Designing a nanobody against a TfoX N-terminal domain protein

The target is a TfoX N-terminal domain-containing protein from the Terrabacteria group, possibly just one domain of it: MELQALRQHLEEAAEQAAPGVPLSFRAMFGGLAAYAYGQVFASLSDVGLALKLPAQAQAALLEEAGAKRLQYDPGSPPSKQYVVVPEGFLARPEALAPWVKASLEHVAGLPPKARRR

Its site spans several strands, neighboring loops and a basic C-terminal tail. The binder is a nanobody, numbered sequentially like the target, and starts as: QVQLQQSGGGLVQAGGSLRLSCAASGRTFSDNTVGWFRQAPGKEREFVGGINFEFGYITYADSVRGRFTISRDDAKATVYLQMNSLKPEDTAVYYCATNLELPLNFYERDFDIWGQGTQVTVSS

The two are predicted to dock like this:
């Protein structure tokens, strides 16, 4: 799926899940990283849409057919934090929004990362 | 304060292999990006390959793709550069670098902390 379509689907689900929360996107090699509350919460790439989730939500989402842990390279370990949503959720905001909400709530509670030399 | 200690360089014949190590003191790499760069005599420093720990993304410069492999040992806070099928053109001082905040790309200017460098010399 094209990056612009993934971004549009995420934005639609996020508006349903948390109306008025500003999202921002930064280019990364091979895709986009999505931010809310100054925190990265999603990865958009040719692998799909992956959401940063707390452990219980990760387990729950992984029970859905087509969900998988984010893994860009076969030689790297699968992510302990990011789950790729089933492709069938992407065009269905009501299916995607609960997971986007869980992700946004998760990262809203994370401490700010230090910026130091 | 984070410091990077490099090891593993040396002299090797063309076709040979070396493994470089980049060990962090103080902090782990769990939220960081580590990049490998190299500088040959009389040339500008160039990107070799890197790993982003947030997403687990690894990439390589075209000149080394398929010959060099980046790996990690999180318990030792160490990143490795395995260099196979070495060529005389790979002769350079190799640097590892990291940052205190997450850059999502491997631009040299975004790296705050650099290892001391290690010489790799590939004889023909």
């Amino acid at each position: 799926m094209e990056l612009q379509a993934l971004r549009q689907h995420l934005e639609e689900a996020a508006e349903q899940a948390a109306p008025g929360v500003p999202l921002s996107f930064r280019a990364m090699f091979g895709g986009l990283a999505a931010y809310a509350y100054g925190q990265v919460f999603a990865s958009l790439s040719d692998v799909g849409l992956a959401l940063k989730l707390p452990a219980q939500a990760q387990a729950a989402l992984l029970e859905e057919a087509g969900a998988k842990r984010l893994q860009y390279d076969p030689g790297s370990p699968p992510s302990k934090q990011y789950v790729v949503v089933p492709e069938g959720f992407l065009a269905r905001p009501e299916a995607l929004a609960p997971w986007v909400k869980a992700s946004l709530e998760h990262v809203a509670g994370l401490p700010p990362k230090a910026r130091r030399r | 304060q984070v410091q990077l200690q490099q090891s593993g360089g040396g002299l090797v014949q063309a076709g040979g292999s070396l493994r470089l190590s980049c060990a962090a003191s103080g902090r782990t790499f769990s939220d960081n990006t580590v990049g490998w760069f190299r500088q040959a005599p009389g040339k500008e420093r160039e990107f070799v390959g890197g790993i982003n720990f947030e997403f687990g993304y690894i990439t390589y410069a075209d000149s080394v793709r398929g010959r060099f492999t980046i790996s990690r040992d999180d318990a030792k806070a160490t990143v490795y550069l395995q260099m196979n099928s070495l060529k005389p053109e790979d002769t350079a001082v190799y640097y590892c670098a990291t940052n205190l905040e997450l850059p999502l790309n491997f631009y040299e200017r975004d790296f705050d902390i650099w290892g001391q460098g290690t010489q790799v010399t590939v004889s023909s």

All structures and binding effects here are computed, and none is tested experimentally. Each variant is compared with the parent, the best design so far.

1. Binder N32 has no steady contact, while N105 hydrogen-bonds to the target's A27 and F29 backbone and touches M28. Does N32->G/N105->L loosen the binder's hold? No, the predicted hold is about the same, and the parent stays. L105 rests against target A27 and M28, so nonpolar contact may offset the lost bonds.

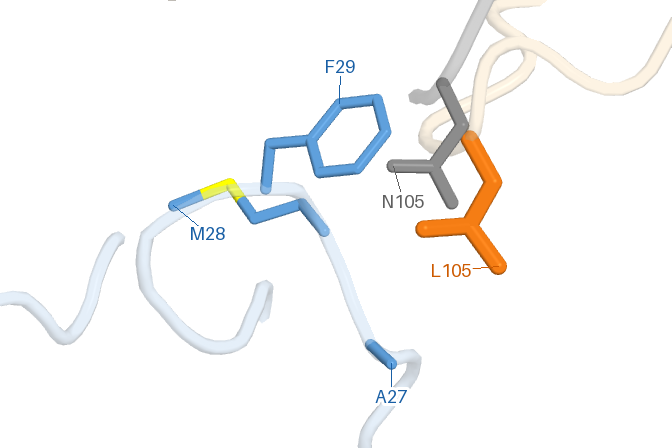
N105->L beside target A27, M28 and F29, with the old side chain gray, the new orange and target residues blue. These views use one predicted model apiece and draw its polar contacts as dashes; the text counts only contacts that most of the models share.

2. Would G56->S/N99->A/R109->S make the binder better, when only G56 grazes the target, at Y72, D73 and S76? Probably not; the prediction looks unchanged. S56 merely brushes the target's S76–S79 loop, and binder I58 gains a backbone hydrogen bond to S76, apparently to little effect.

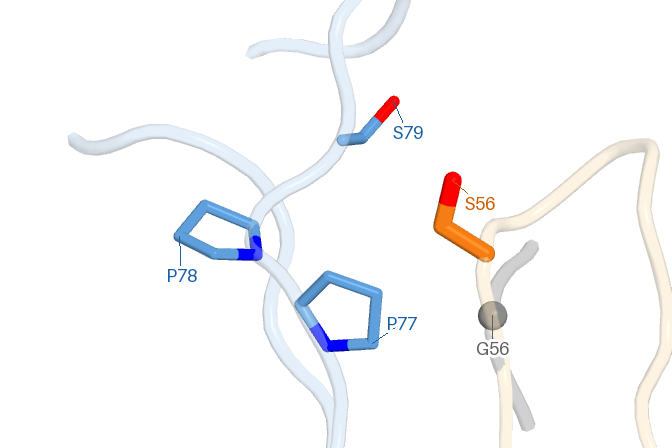
G56->S beside target P77, P78 and S79.

3. How does S30->G/T33->S/P103->S, at positions without steady target contact, affect affinity? Predicted affinity increases, and this becomes the parent. The new residues make no steady contact either, but binder D112 gains a salt bridge to target R116. Altered loop flexibility might be responsible.

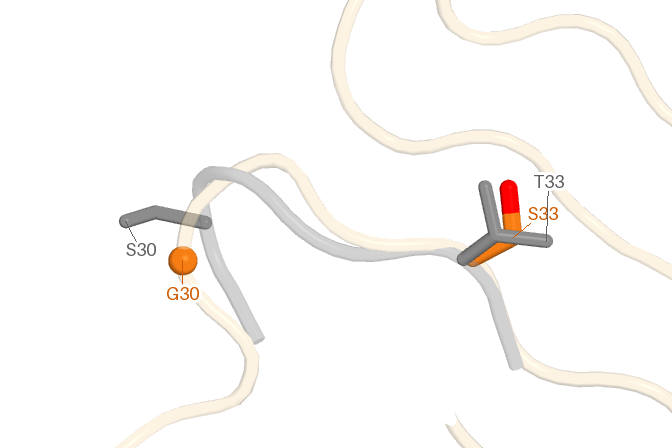
S30->G/T33->S, with no target residue close enough to draw.

4. Binder I58 and E101 skim the target's D73 loop and tail respectively, L104 touches its M28 and Y35, and D112 pairs with its R116. Would switching to I58->N/E101->Y/L104->W/D112->W improve our hit? No, it is a predicted setback. N58 hydrogen-bonds to target D73, Y101 lies against the tail, and W104 spreads across the strands. Losing the D112 salt bridge and binder N105's bond to A27 may outweigh those gains.

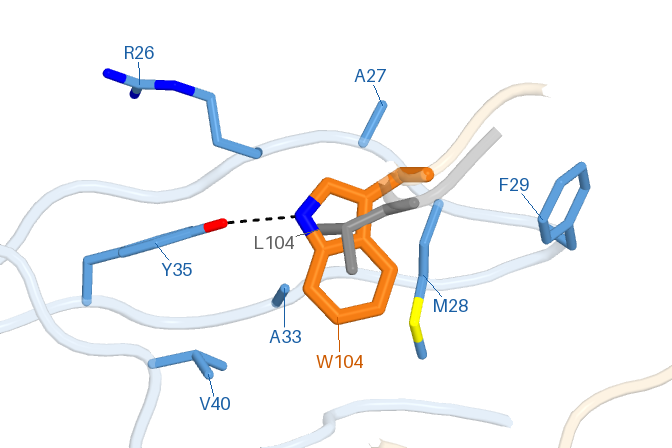
L104->W among target R26, M28, A33, Y35 and V40.

5. Binder Y57, T59 and, faintly, F106 meet target F29; Y57 also touches Y72, while D110 has no steady partner. Does Y57->D/T59->I/F106->E/D110->N bind better or worse? Far worse in the prediction, with no reliable bound arrangement. Placing acids beside the target's aromatic rings is a plausible cause.

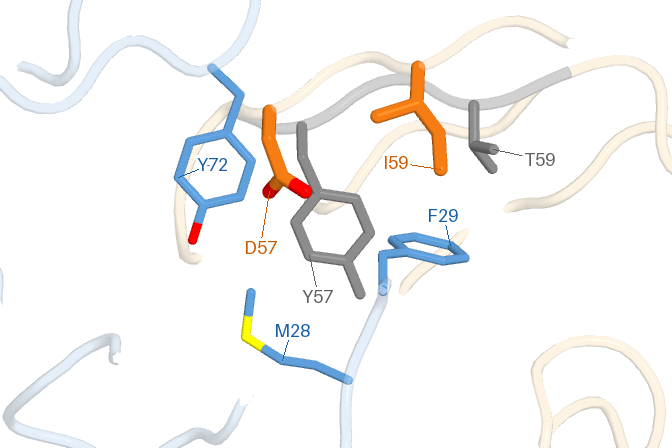
Y57->D/T59->I near target M28, F29 and Y72.

6. Binder R27 and N99 lack steady contacts, Y57 leans on target F29 and Y72, and N105 bonds to the A27 and F29 backbone. Does R27->E/Y57->K/N99->A/N105->L reduce affinity? No, it raises predicted affinity and becomes the parent. K57 keeps both aromatic partners, L105 covers target A27–F29, binder I58 settles against D73 with a backbone hydrogen bond, and L104 reaches R26. The mutations at 99 and 105 appeared in earlier neutral variants, so those at 27 and 57, or the combination, may matter.

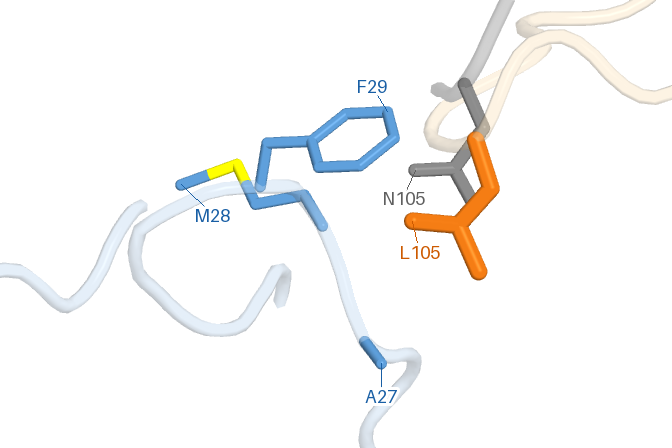
N105->L beside target A27, M28 and F29.

7. Binder E54 forms salt bridges to target K52 and K113, hydrogen-bonds to Y82 and touches V40; K57 lies against F29 and Y72. Does E54->S/K57->R weaken the hold? Yes, the predicted hold falls sharply, leaving no dependable complex. Arginine keeps lysine's charge, so losing the acid at 54 seems the likelier cause.

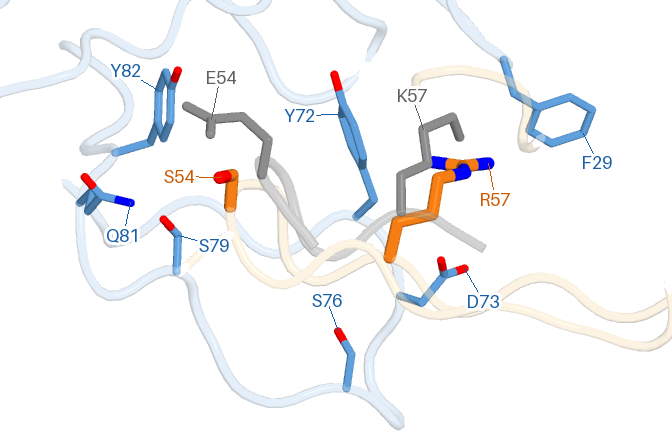
E54->S/K57->R near target F29, Y72, D73 and Y82.

8. Binder F55 fills a pocket including target M28, A33, V40, L70, Y72 and Y82; I58 holds D73, and L104 and L105 cover the R26–F29 stretch. Would F55->M/I58->L/L104->M/L105->M be better? Probably not; the prediction looks much worse. M55 retains only S43, L70 and Y82, M104 only M28, and L58 shifts to S76. Flexible methionines seem to fit these surfaces poorly.

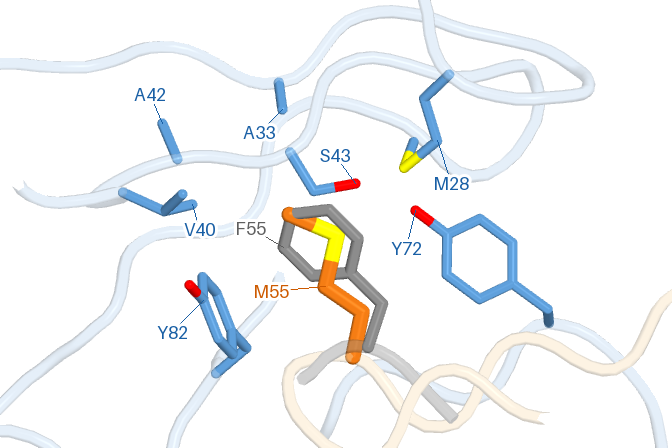
F55->M among target M28, A33, V40, Y72 and Y82.

9. Binder G56 grazes the target's Y72–S76 loop, K57 touches F29 and Y72, and L105 covers A27–F29. What does G56->S/K57->Y/L105->N do to affinity? Predicted affinity decreases. N105 regains its backbone bonds, but Y57 misses F29, and binder S56 and I58 bond to target S76 while I58 leaves D73. That shift may be the cost.

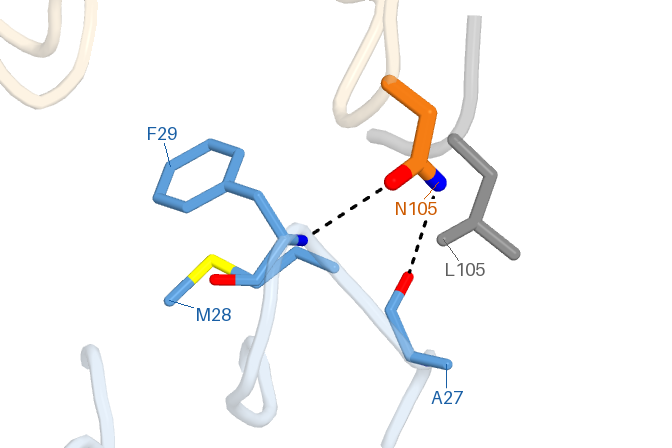
L105->N beside target A27, M28 and F29.

10. Binder I58 holds target D73, while D110 and D112 both form salt bridges to R116. Would I58->V/D110->N/D112->E improve our hit? No, it is a large predicted setback. V58 touches D73 without the hydrogen bond, both salt bridges vanish, and binder L104 loses R26 and A33. Since glutamate is still acidic, geometry may matter alongside charge.

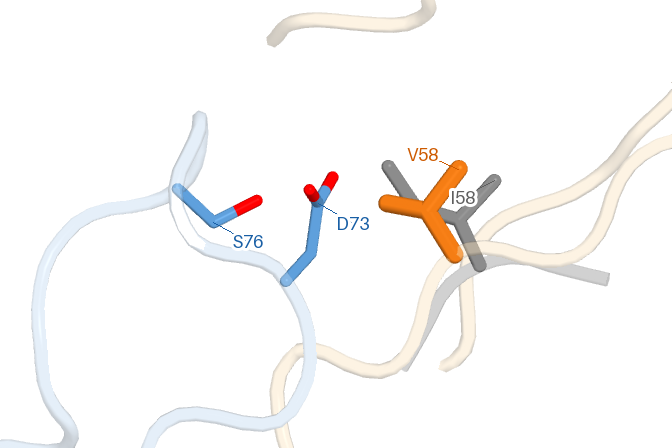
I58->V beside target D73 and S76.

11. Binder G30 and A99 have no steady partners, K57 meets target F29 and Y72, and L105 covers A27–F29. Is G30->S/K57->Y/A99->P/L105->N a better or worse binder? Worse; predicted binding drops steeply. Y57 and N105 hydrogen-bond to the target backbone, but binder I58 loses its bond to D73, and L104 loses R26 and A27. Proline may distort CDR3, though the same reversions at 57 and 105 also accompanied an earlier decline.

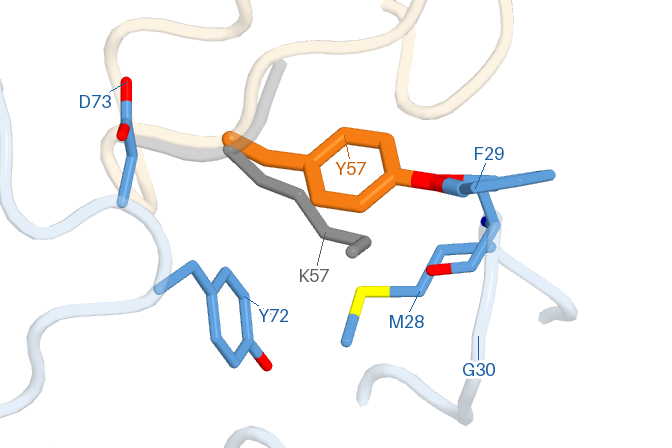
K57->Y near target F29, Y72 and D73.

12. With binder F55 in the pocket, L104 on target R26–M28 and A33, and D110 paired with R116, does F55->L/L104->R/D110->G reduce affinity? Yes, predicted affinity falls greatly, and no credible complex emerges. Leucine may underfill the pocket, while R104 would bring positive charge near target R26.

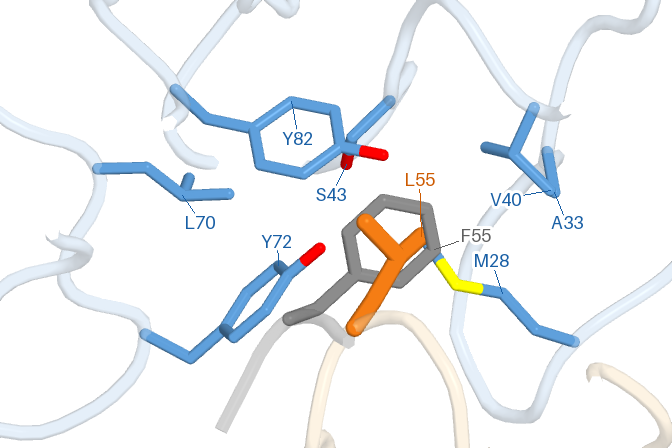
F55->L among target M28, V40, L70, Y72 and Y82.

13. Binder L100 just brushes target A114 and R115, and E108 has no steady contact. Does L100->F/E108->I loosen the hold? No, the predicted hold becomes firmer, making this the parent. F100 lies against target R116, while I108 gains no partner. An aromatic ring suits arginine's flat, charged end, which may explain the gain, though neither mutation is tried alone.

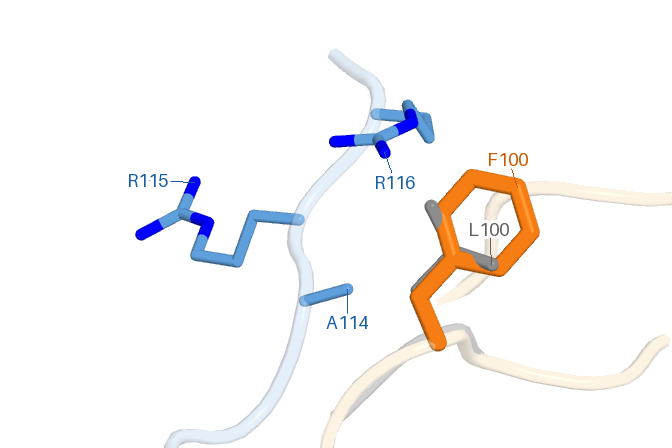
L100->F beside target A114, R115 and R116.

14. Binder F106 rests on target F29, and R109 lacks a steady partner. Would F106->I/R109->Y make the binder better? Probably not; the prediction looks far worse. I106 still touches F29 and Y109 finds no partner, but binder I58, R72 and L104 lose contact with target D73, P77 and R26 respectively. Losing ring-to-ring packing may shift the whole binder.

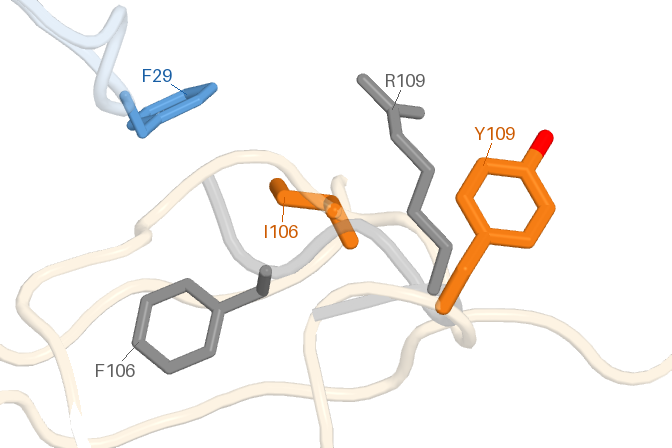
F106->I/R109->Y near target F29, with the old binder laid onto the new pose.

15. Binder D31 grazes target Q81, L104 sits on R26–M28 and A33, and D110 now has no steady contact. How does D31->R/L104->W/D110->Q affect affinity? Predicted affinity decreases greatly, with no trustworthy bound position. Tryptophan may be awkwardly large here, and the added net positive charge may suit this basic site poorly.

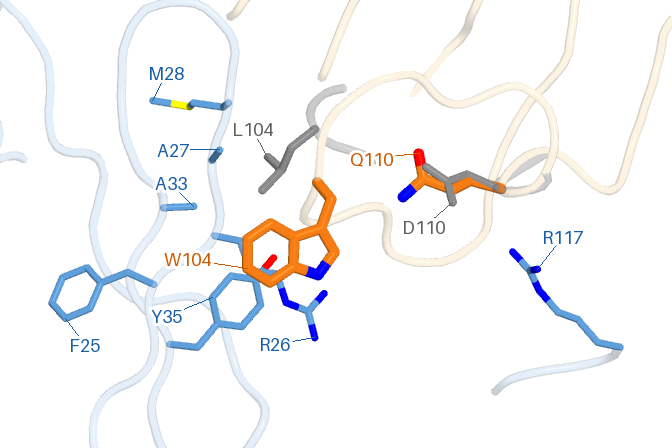
L104->W/D110->Q near target R26, M28, Y35 and R117, with the variant laid onto the earlier design's pose.

The best design is variant 13, which carries the mutations of variants 3 and 6 and is predicted to bind far better than the start: QVQLQQSGGGLVQAGGSLRLSCAASGETFGDNSVGWFRQAPGKEREFVGGINFEFGKITYADSVRGRFTISRDDAKATVYLQMNSLKPEDTAVYYCATAFELSLLFYIRDFDIWGQGTQVTVSS

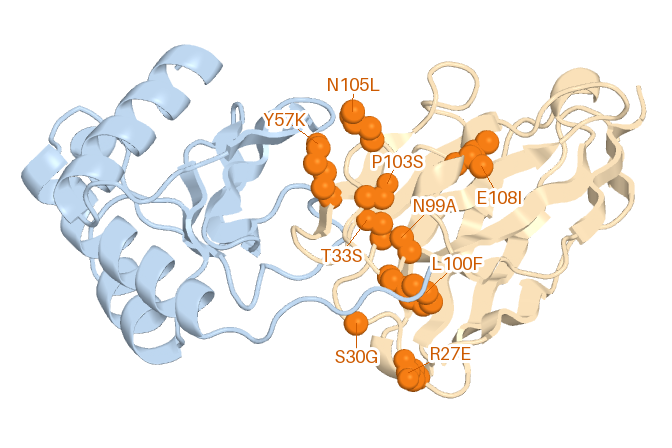
The final complex, target pale blue and binder pale orange, with side chains that differ from the start as orange spheres.

What does this target want? In CDR2, the predictions favor an acid at 54 for target K52 and Y82, phenylalanine at 55 for the hydrophobic pocket, lysine at 57 against Y72, and isoleucine at 58 beside D73. In CDR3, they favor leucines at 104 and 105 over the target's R26–F29 stretch and an aromatic 106 against F29. For the target's tail, they favor F100 against R116, with acidic E101 and D112 pairing with R115 and R117.

They disfavor removing the interface acids, replacing F55 or F106 with nonaromatic residues, and putting tryptophan, methionine or arginine at 104. Every variant combines mutations, so each single-position preference remains an inference.